Researcher: The target is a bacterial PTS EIIA type-2 domain-containing protein: MTGYNTVCDFNWTGYLNRKNIFLKFSAADKHDAIAKLVGMLSTDDAIANKEEYLASVFEREELGTTGLGDSVAMPHGKCSAVSRMSIALAKLEKPLDFESVDKKPVDYIFLIASPLNSDTLYIKVMASIIRSVKIHKICEKMNVLDSAEEIYEMLLKTVAD

The starting minibinder is: MRKMTPAEREARFERLYREARPYIVEIAREFAEQRRRQGSASDPAAAAREARELAEELMRFFRPSLRPSV

In silico complex, binder last:
């Protein structure tokens, strides 16, 4: 399905730095999880102002859950304090209630930070992560991986086709 | 930091929504194909219904994400 006109052949792994893959992640609840993961991603120099970026993520979450089902949440925010597209991935130590659309807890969180003027890229990144989750079943593959390097290598192989 | 008019915000939202739709349709189409290719006793009508439901869920996910910032 990777033809000239396919809209789903985008490779999002270039926006995920290996240092932003966190294992055994824990949080008390959805709010705590978002705040902690934002703090961890905000050590990346793409995020000039953690508080502004965090506010943008909560603003989006308040409009409706970013819990996608299939054990995944994808909290995200667009913010002027973000200079380039950046992704963090957390593998949770224990399932977390994220008010997901399938009413089941999540085991993985993909946090996305986007510049304000990158709407086309934002759509592509979100859609291609969703495809990786729903079609390529990356969460099932990650279940048996125990290092950031193993996870990143699996994602690179899976997303690149 | 120029504020958009309500009409400009609506036009921008509609453009972004149309831009997202092909991705969502492609994901749903792949989902239905994968379900059918797995070759089990899967009902083709059930696979199509599940794909339509997935597309609707994804549009609900994208809609708030595509709203312009204040």
């Amino acid at each position: 399905m990777t033809g000239y006109n396919t809209v789903c052949d985008f490779n999002w792994t270039g926006y995920l730095n290996r240092k932003n893959i966190f294992l055994k992640f824990s949080a008390a609840d959805k709010h705590d999880a978002i705040a902690k993961l934002v703090g961890m991603l905000s050590t990346d120099d793409a995020i000039a102002n953690k508080e502004e970026y965090l506010a943008s993520v909560f603003e989006r979450e308040e409009l409706g859950t970013t819990g996608l089902g299939d054990s995944v949440a994808m909290p995200h925010g667009k913010c002027s304090a973000v200079s380039r597209m950046s992704i963090a991935l957390a593998k949770l130590e224990k399932p977390l209630d994220f008010e997901s659309v399938d009413k089941k807890p999540v085991d993985y969180i993909f946090l996305i930070a986007s510049p304000l003027n990158s709407d086309t890229l934002y759509i592509k990144v979100m859609a291609s992560i969703i495809r990786s989750v729903k079609i390529h079943k990356i969460c099932e593959k990650m279940n048996v991986l125990d290092s950031a390097e193993e996870i990143y290598e699996m994602l690179l192989k899976t997303v690149a086709d | 930091m120029r504020k958009m008019t309500p009409a400009e915000r609506e036009a921008r939202f509609e453009r972004l929504y149309r831009e997202a739709r092909p991705y969502i349709v492609e994901i749903a189409r792949e989902f239905a194909e994968q379900r059918r290719r797995q070759g089990s006793a899967s009902d083709p009508a059930a696979a199509a219904r599940e794909a339509r439901e997935l597309a609707e869920e994804l549009m609900r996910f994208f809609r708030p994400s595509l709203r312009p910032s204040v």

Modeller: All structures and binding effects here are predicted from modelled interfaces, not measured.

Researcher: Would A20P give me a better binder than the starting design, our reference?

Modeller: No, an equivalent one is predicted, so the reference stays. Binder Ala20, in the first helix, rests on target Ile123, whereas proline makes no steady contact. The pose shifts, perhaps because proline distorts the helix: the binder gains contacts with target Arg60 and Leu63, but loses its Leu16 packing and its Arg12 salt bridge to target Asp119.

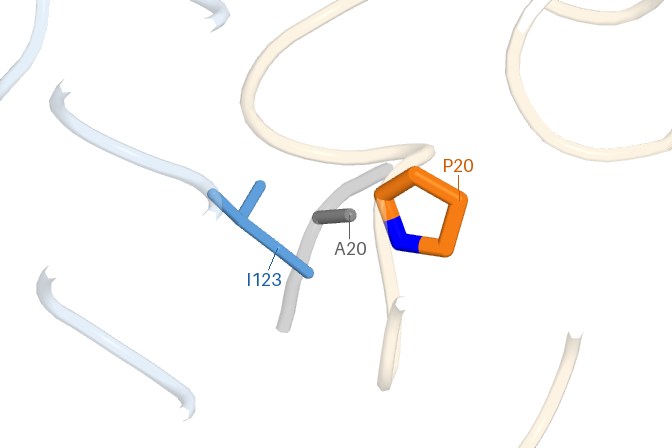
A20P beside target Ile123, with the old side chain gray, the new one orange and target residues blue. Each close-up shows one of several predicted models, with close polar atoms joined by dashes; the text counts only contacts that most of the models share.

Researcher: With L16F, would the complex be more or less stable?

Modeller: About equally stable in the model, so Leu16 stays. This first-helix leucine touches target Asp119 and Ile123, and phenylalanine also reaches Tyr122 and Met126. Other contacts appear too, but binder Ser65 loses its hydrogen bonds to target Arg60 and His76, possibly cancelling the gains.

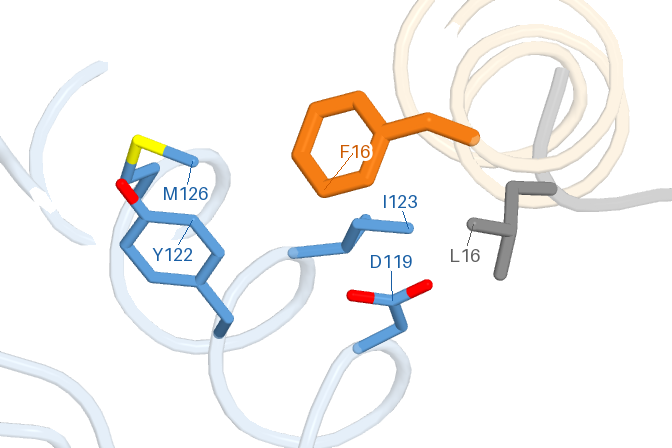
L16F with target Asp119, Tyr122, Ile123 and Met126.

Researcher: Is E19Q favourable or unfavourable for binding?

Modeller: Neither; it is predicted to be neutral and is not kept. Glutamate and glutamine both hydrogen-bond from the first helix to target Thr120, suggesting that the charge is dispensable.

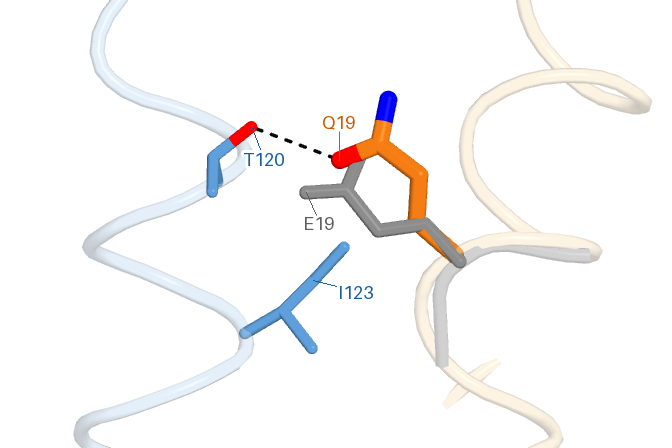
E19Q with target Thr120 and Ile123.

Researcher: Is the Y23W mutant a better binder than the reference?

Modeller: No, they are predicted to be on par, and Tyr23 stays. This first-helix tyrosine lies against target Val7, Ile123, Lys124 and Ala127. Tryptophan trades Ile123 for Asn5, Thr6 and Phe10, with no evident benefit from its wider reach.

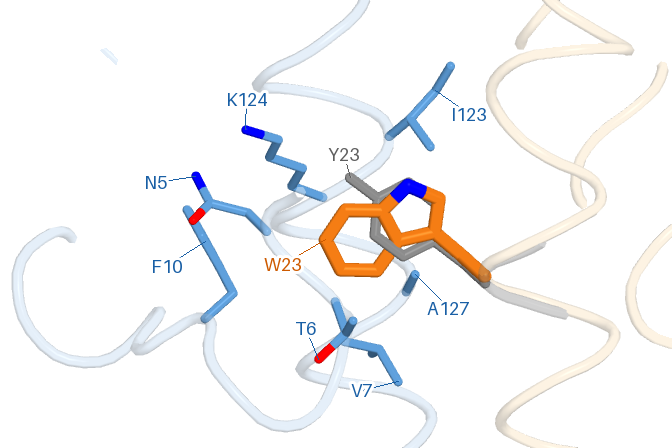
Y23W with target Asn5, Thr6, Val7, Phe10, Ile123, Lys124 and Ala127.

Researcher: Assume S69I is introduced. Is binding predicted to drop?

Modeller: No, it is predicted to stay level, so the reference stands. Binder Ser69, at the end of the second helix, has no steady target contact. Isoleucine reaches target Lys78 and Leu116, but that packing apparently adds little.

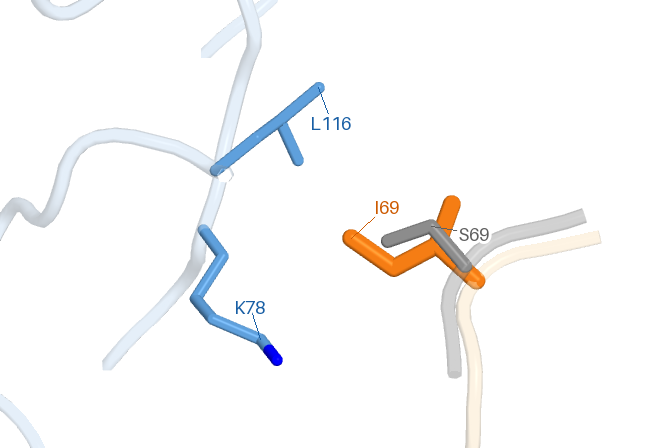
S69I with target Lys78 and Leu116.

Researcher: Is binding lower or higher after P64K+S65T?

Modeller: Higher, by prediction, and this mutant becomes the reference. In the second helix, Pro64 touches target Arg60 and Leu63, while lysine touches Leu63 and Gly64. Binder Thr65 keeps serine's hydrogen bonds to target Arg60 and His76 and adds packing against Tyr122 and Met126. Its extra methyl may fill a gap, and removing proline may relax the helix, but neither replacement can be credited alone.

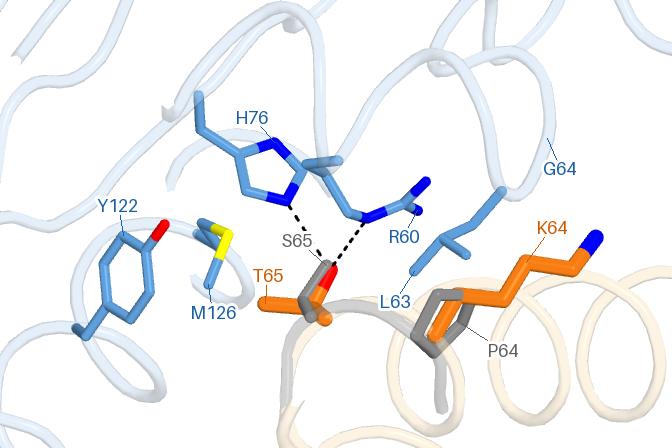
P64K+S65T with target Arg60, Leu63, Gly64, His76, Tyr122 and Met126.

Researcher: Would F62K+T65N give me a better binder than I have now?

Modeller: No, a far worse one is predicted, and it is dropped. In the reference, second-helix Phe62 sits against target Ile123, Met126, Ala127 and Ile130, while binder Thr65 bonds to target Arg60 and His76. The mutant cannot be placed reliably, so its contacts are unknown. A charge in that hydrophobic patch is a plausible cause, though asparagine may contribute.

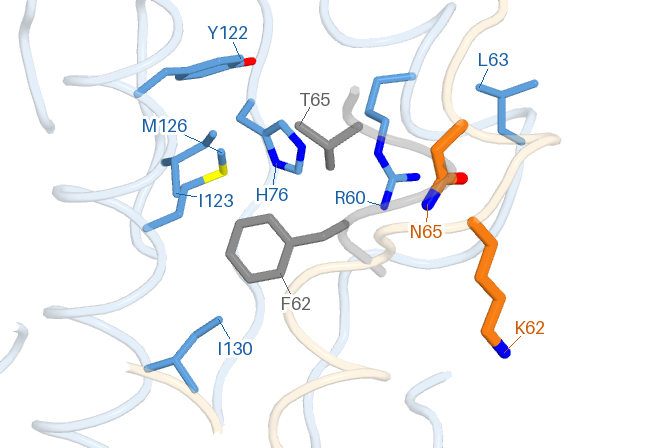
F62K+T65N laid onto the reference's pose, with target Arg60, His76, Ile123, Met126 and Ile130.

Researcher: If L16W goes in, is the complex more or less stable?

Modeller: Less stable, as modelled, so Leu16 stays. Tryptophan gains a hydrogen bond to target Asp119 but loses leucine's contact with Ile123. Since phenylalanine is tolerated in the starting design, the trouble may be the larger indole's fit rather than aromatic rings generally.

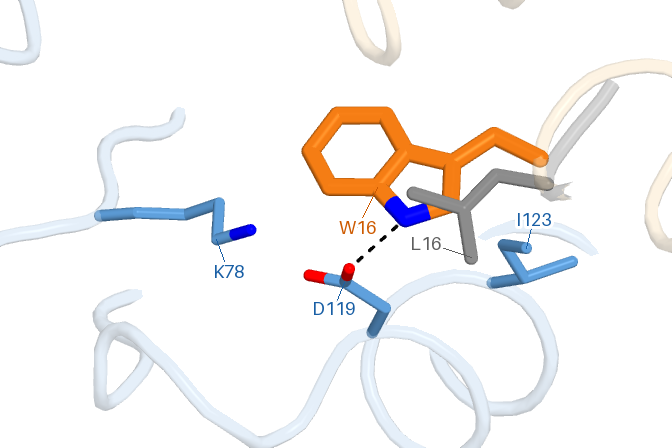
L16W with target Lys78, Asp119 and Ile123.

Researcher: Is E57Q favourable or unfavourable?

Modeller: It looks neutral in the predictions and is not adopted. Second-helix Glu57 touches target Val101; glutamine keeps that and donates a hydrogen bond to the backbone of target Leu68. Meanwhile, binder Leu16 loses contact with target Ile123.

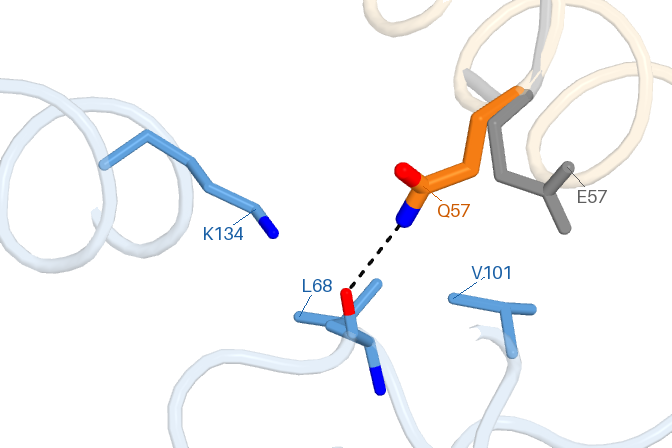
E57Q with target Leu68, Val101 and Lys134.

Researcher: Does F31H+L66I bind better than the reference?

Modeller: No, it is predicted to be a poorer binder and is set aside. First-helix Phe31 leans on target Ile135, whereas histidine only grazes Lys134 and Ile135. In the second helix, Ile66 keeps leucine's contact with target Ile123. Weaker packing by the smaller, more polar histidine could explain the loss, but the replacements are not separated.

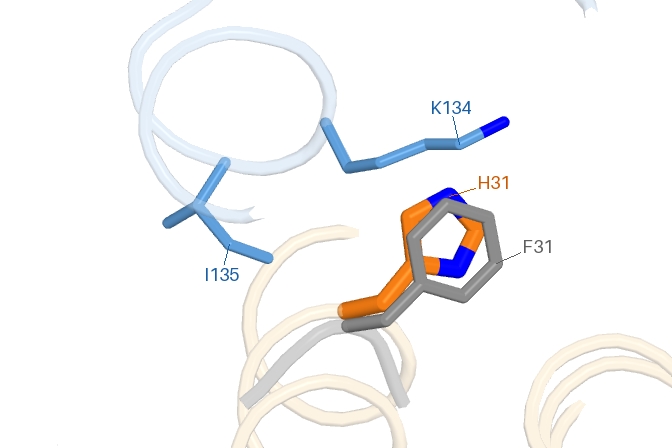
F31H with target Lys134 and Ile135.

Researcher: Suppose P68L is introduced. Is binding expected to drop?

Modeller: No, it is predicted to rise, making this the new reference. Binder Pro68, late in the second helix, has no steady target contact; leucine lies against target Glu59, Arg60 and Leu63. Binder Ser69 switches its hydrogen bonding from target Glu59 to Lys78 and Asp119. Added packing and a freer backbone may outweigh the contacts lost between binder Leu16 and target Ile123, and binder Phe61 and target Met126.

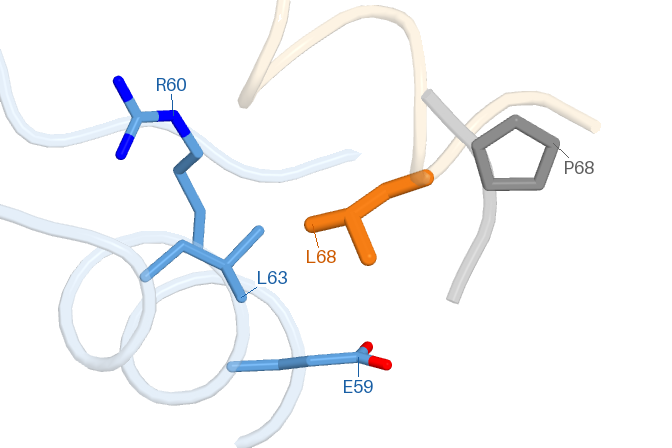
P68L with target Glu59, Arg60 and Leu63.

Researcher: Is binding lower or higher after F31Y?

Modeller: Essentially the same, as computed, so Phe31 stays. Either ring rests on target Ile135, and tyrosine's hydroxyl finds no new partner on the target.

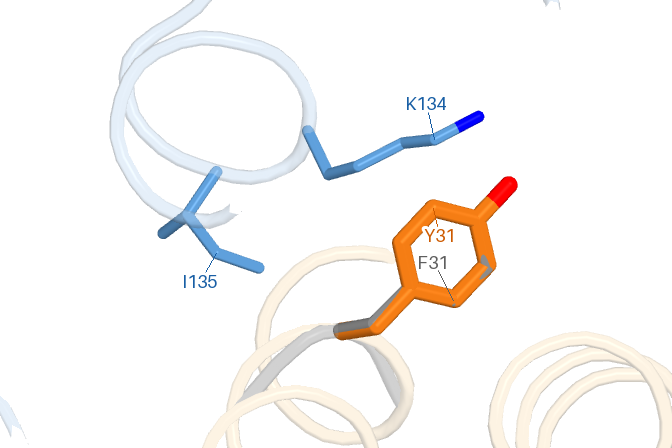
F31Y with target Lys134 and Ile135.

Researcher: Would ordering F31Y+E57Q get me a better binder?

Modeller: No, the prediction is an equivalent binder, and the reference holds. Tyrosine preserves the contact with target Ile135, while glutamine keeps target Val101 and adds its bond to the target's Leu68 backbone. Pairing them reveals no hidden benefit.

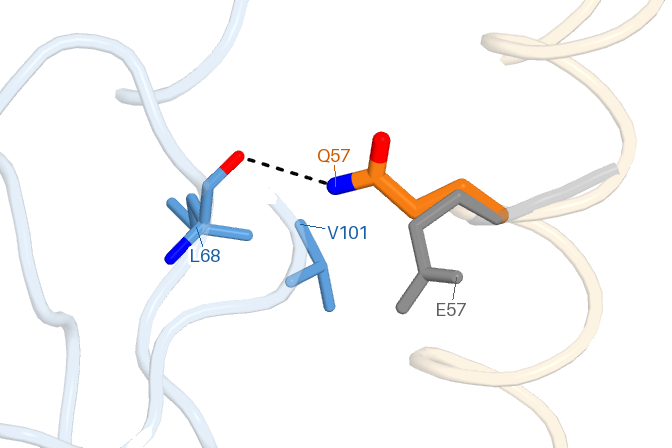
E57Q with target Leu68 and Val101.

Researcher: Would E19L+E57Q make the complex more or less stable?

Modeller: About equally stable in the model, so neither is kept. Leucine gives up the hydrogen bond to target Thr120 and only brushes Thr120 and Ile123, while glutamine again bonds to target Leu68. These changes may offset each other, or both may matter little.

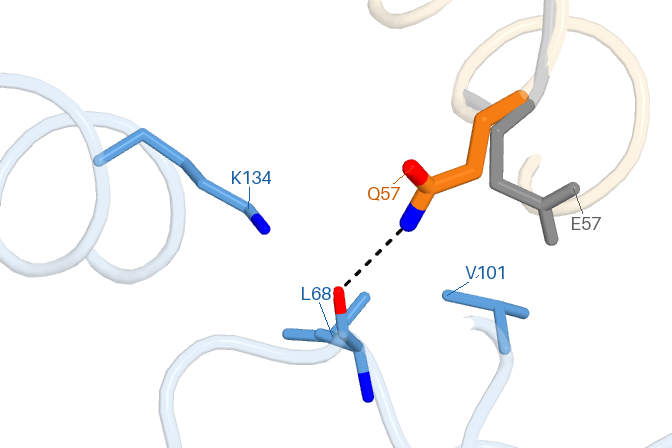
E57Q near target Leu68, Val101 and Lys134.

Researcher: Is Q34L+F61L favourable or unfavourable for binding?

Modeller: Neither, by prediction, and the reference is unchanged. First-helix Leu34 still touches target Ile135 but lacks glutamine's hydrogen bond to its backbone. Second-helix Leu61 keeps the backbone bond to target Arg60 and packing against Thr66 and Leu68, but loses phenylalanine's reach to Met74, His76 and Ile130. The contacts don't explain why these losses are tolerated.

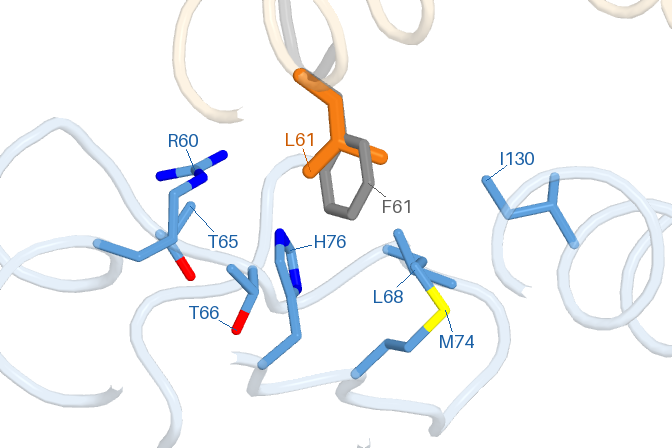
F61L with target Arg60, Thr66, Leu68, Met74, His76 and Ile130.

Researcher: Is E57Q alone, on the present reference, a better binder?

Modeller: No, they are predicted to be on par, so Glu57 stays. Glutamine again retains target Val101 and adds the bond to target Leu68. That bond may merely replace one with water.

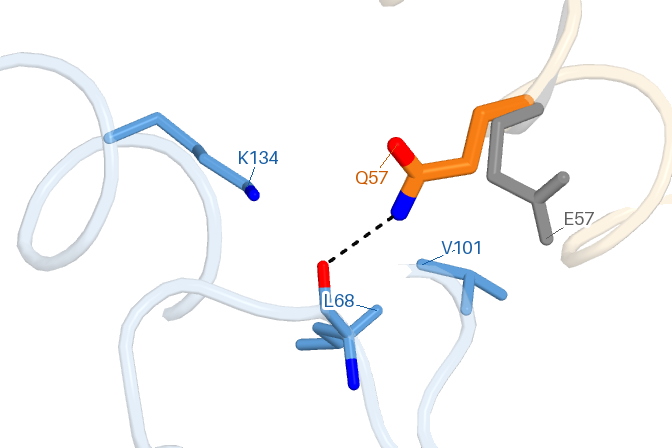
E57Q beside target Leu68, Val101 and Lys134.

Researcher: Which design is best overall?

Modeller: The one carrying P64K+S65T+P68L, with a confidently modelled interface and far better predicted binding than the start: MRKMTPAEREARFERLYREARPYIVEIAREFAEQRRRQGSASDPAAAAREARELAEELMRFFRKTLRLSV

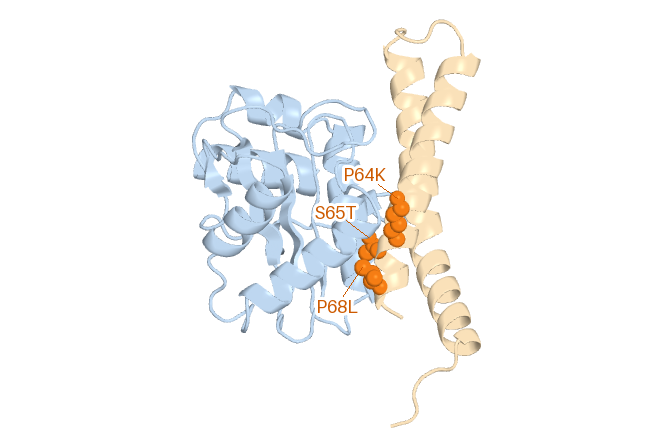
The whole final complex, with the target pale blue, the binder pale orange and side chains that differ from the start as orange spheres.

Researcher: What does this target want from a binder?

Modeller: The predictions favor hydrophobic side chains along the target helix bearing Ile123, Met126, Ala127, Ile130 and Ile135, supplied by binder Tyr23, Ile27, Phe31, Leu58, Phe62 and Leu66. Salt bridges flank them, from binder Arg12 and Glu30 to target Asp119 and Arg131, respectively.

The predicted gains come late in the binder's second helix: Lys64 together with Thr65, which both hydrogen-bonds and packs, and leucine in place of proline at 68, against target Glu59, Arg60 and Leu63. Binder positions 16 and 61 appear to accept leucine or phenylalanine, 23 tyrosine or tryptophan, and 31 phenylalanine or tyrosine.

Extra contacts alone, as with E57Q or S69I, bring no predicted gain. The predictions disfavor tryptophan at 16, F31H+L66I and especially F62K+T65N, both pairs that put a polar or charged side chain where phenylalanine covers hydrophobic target surface.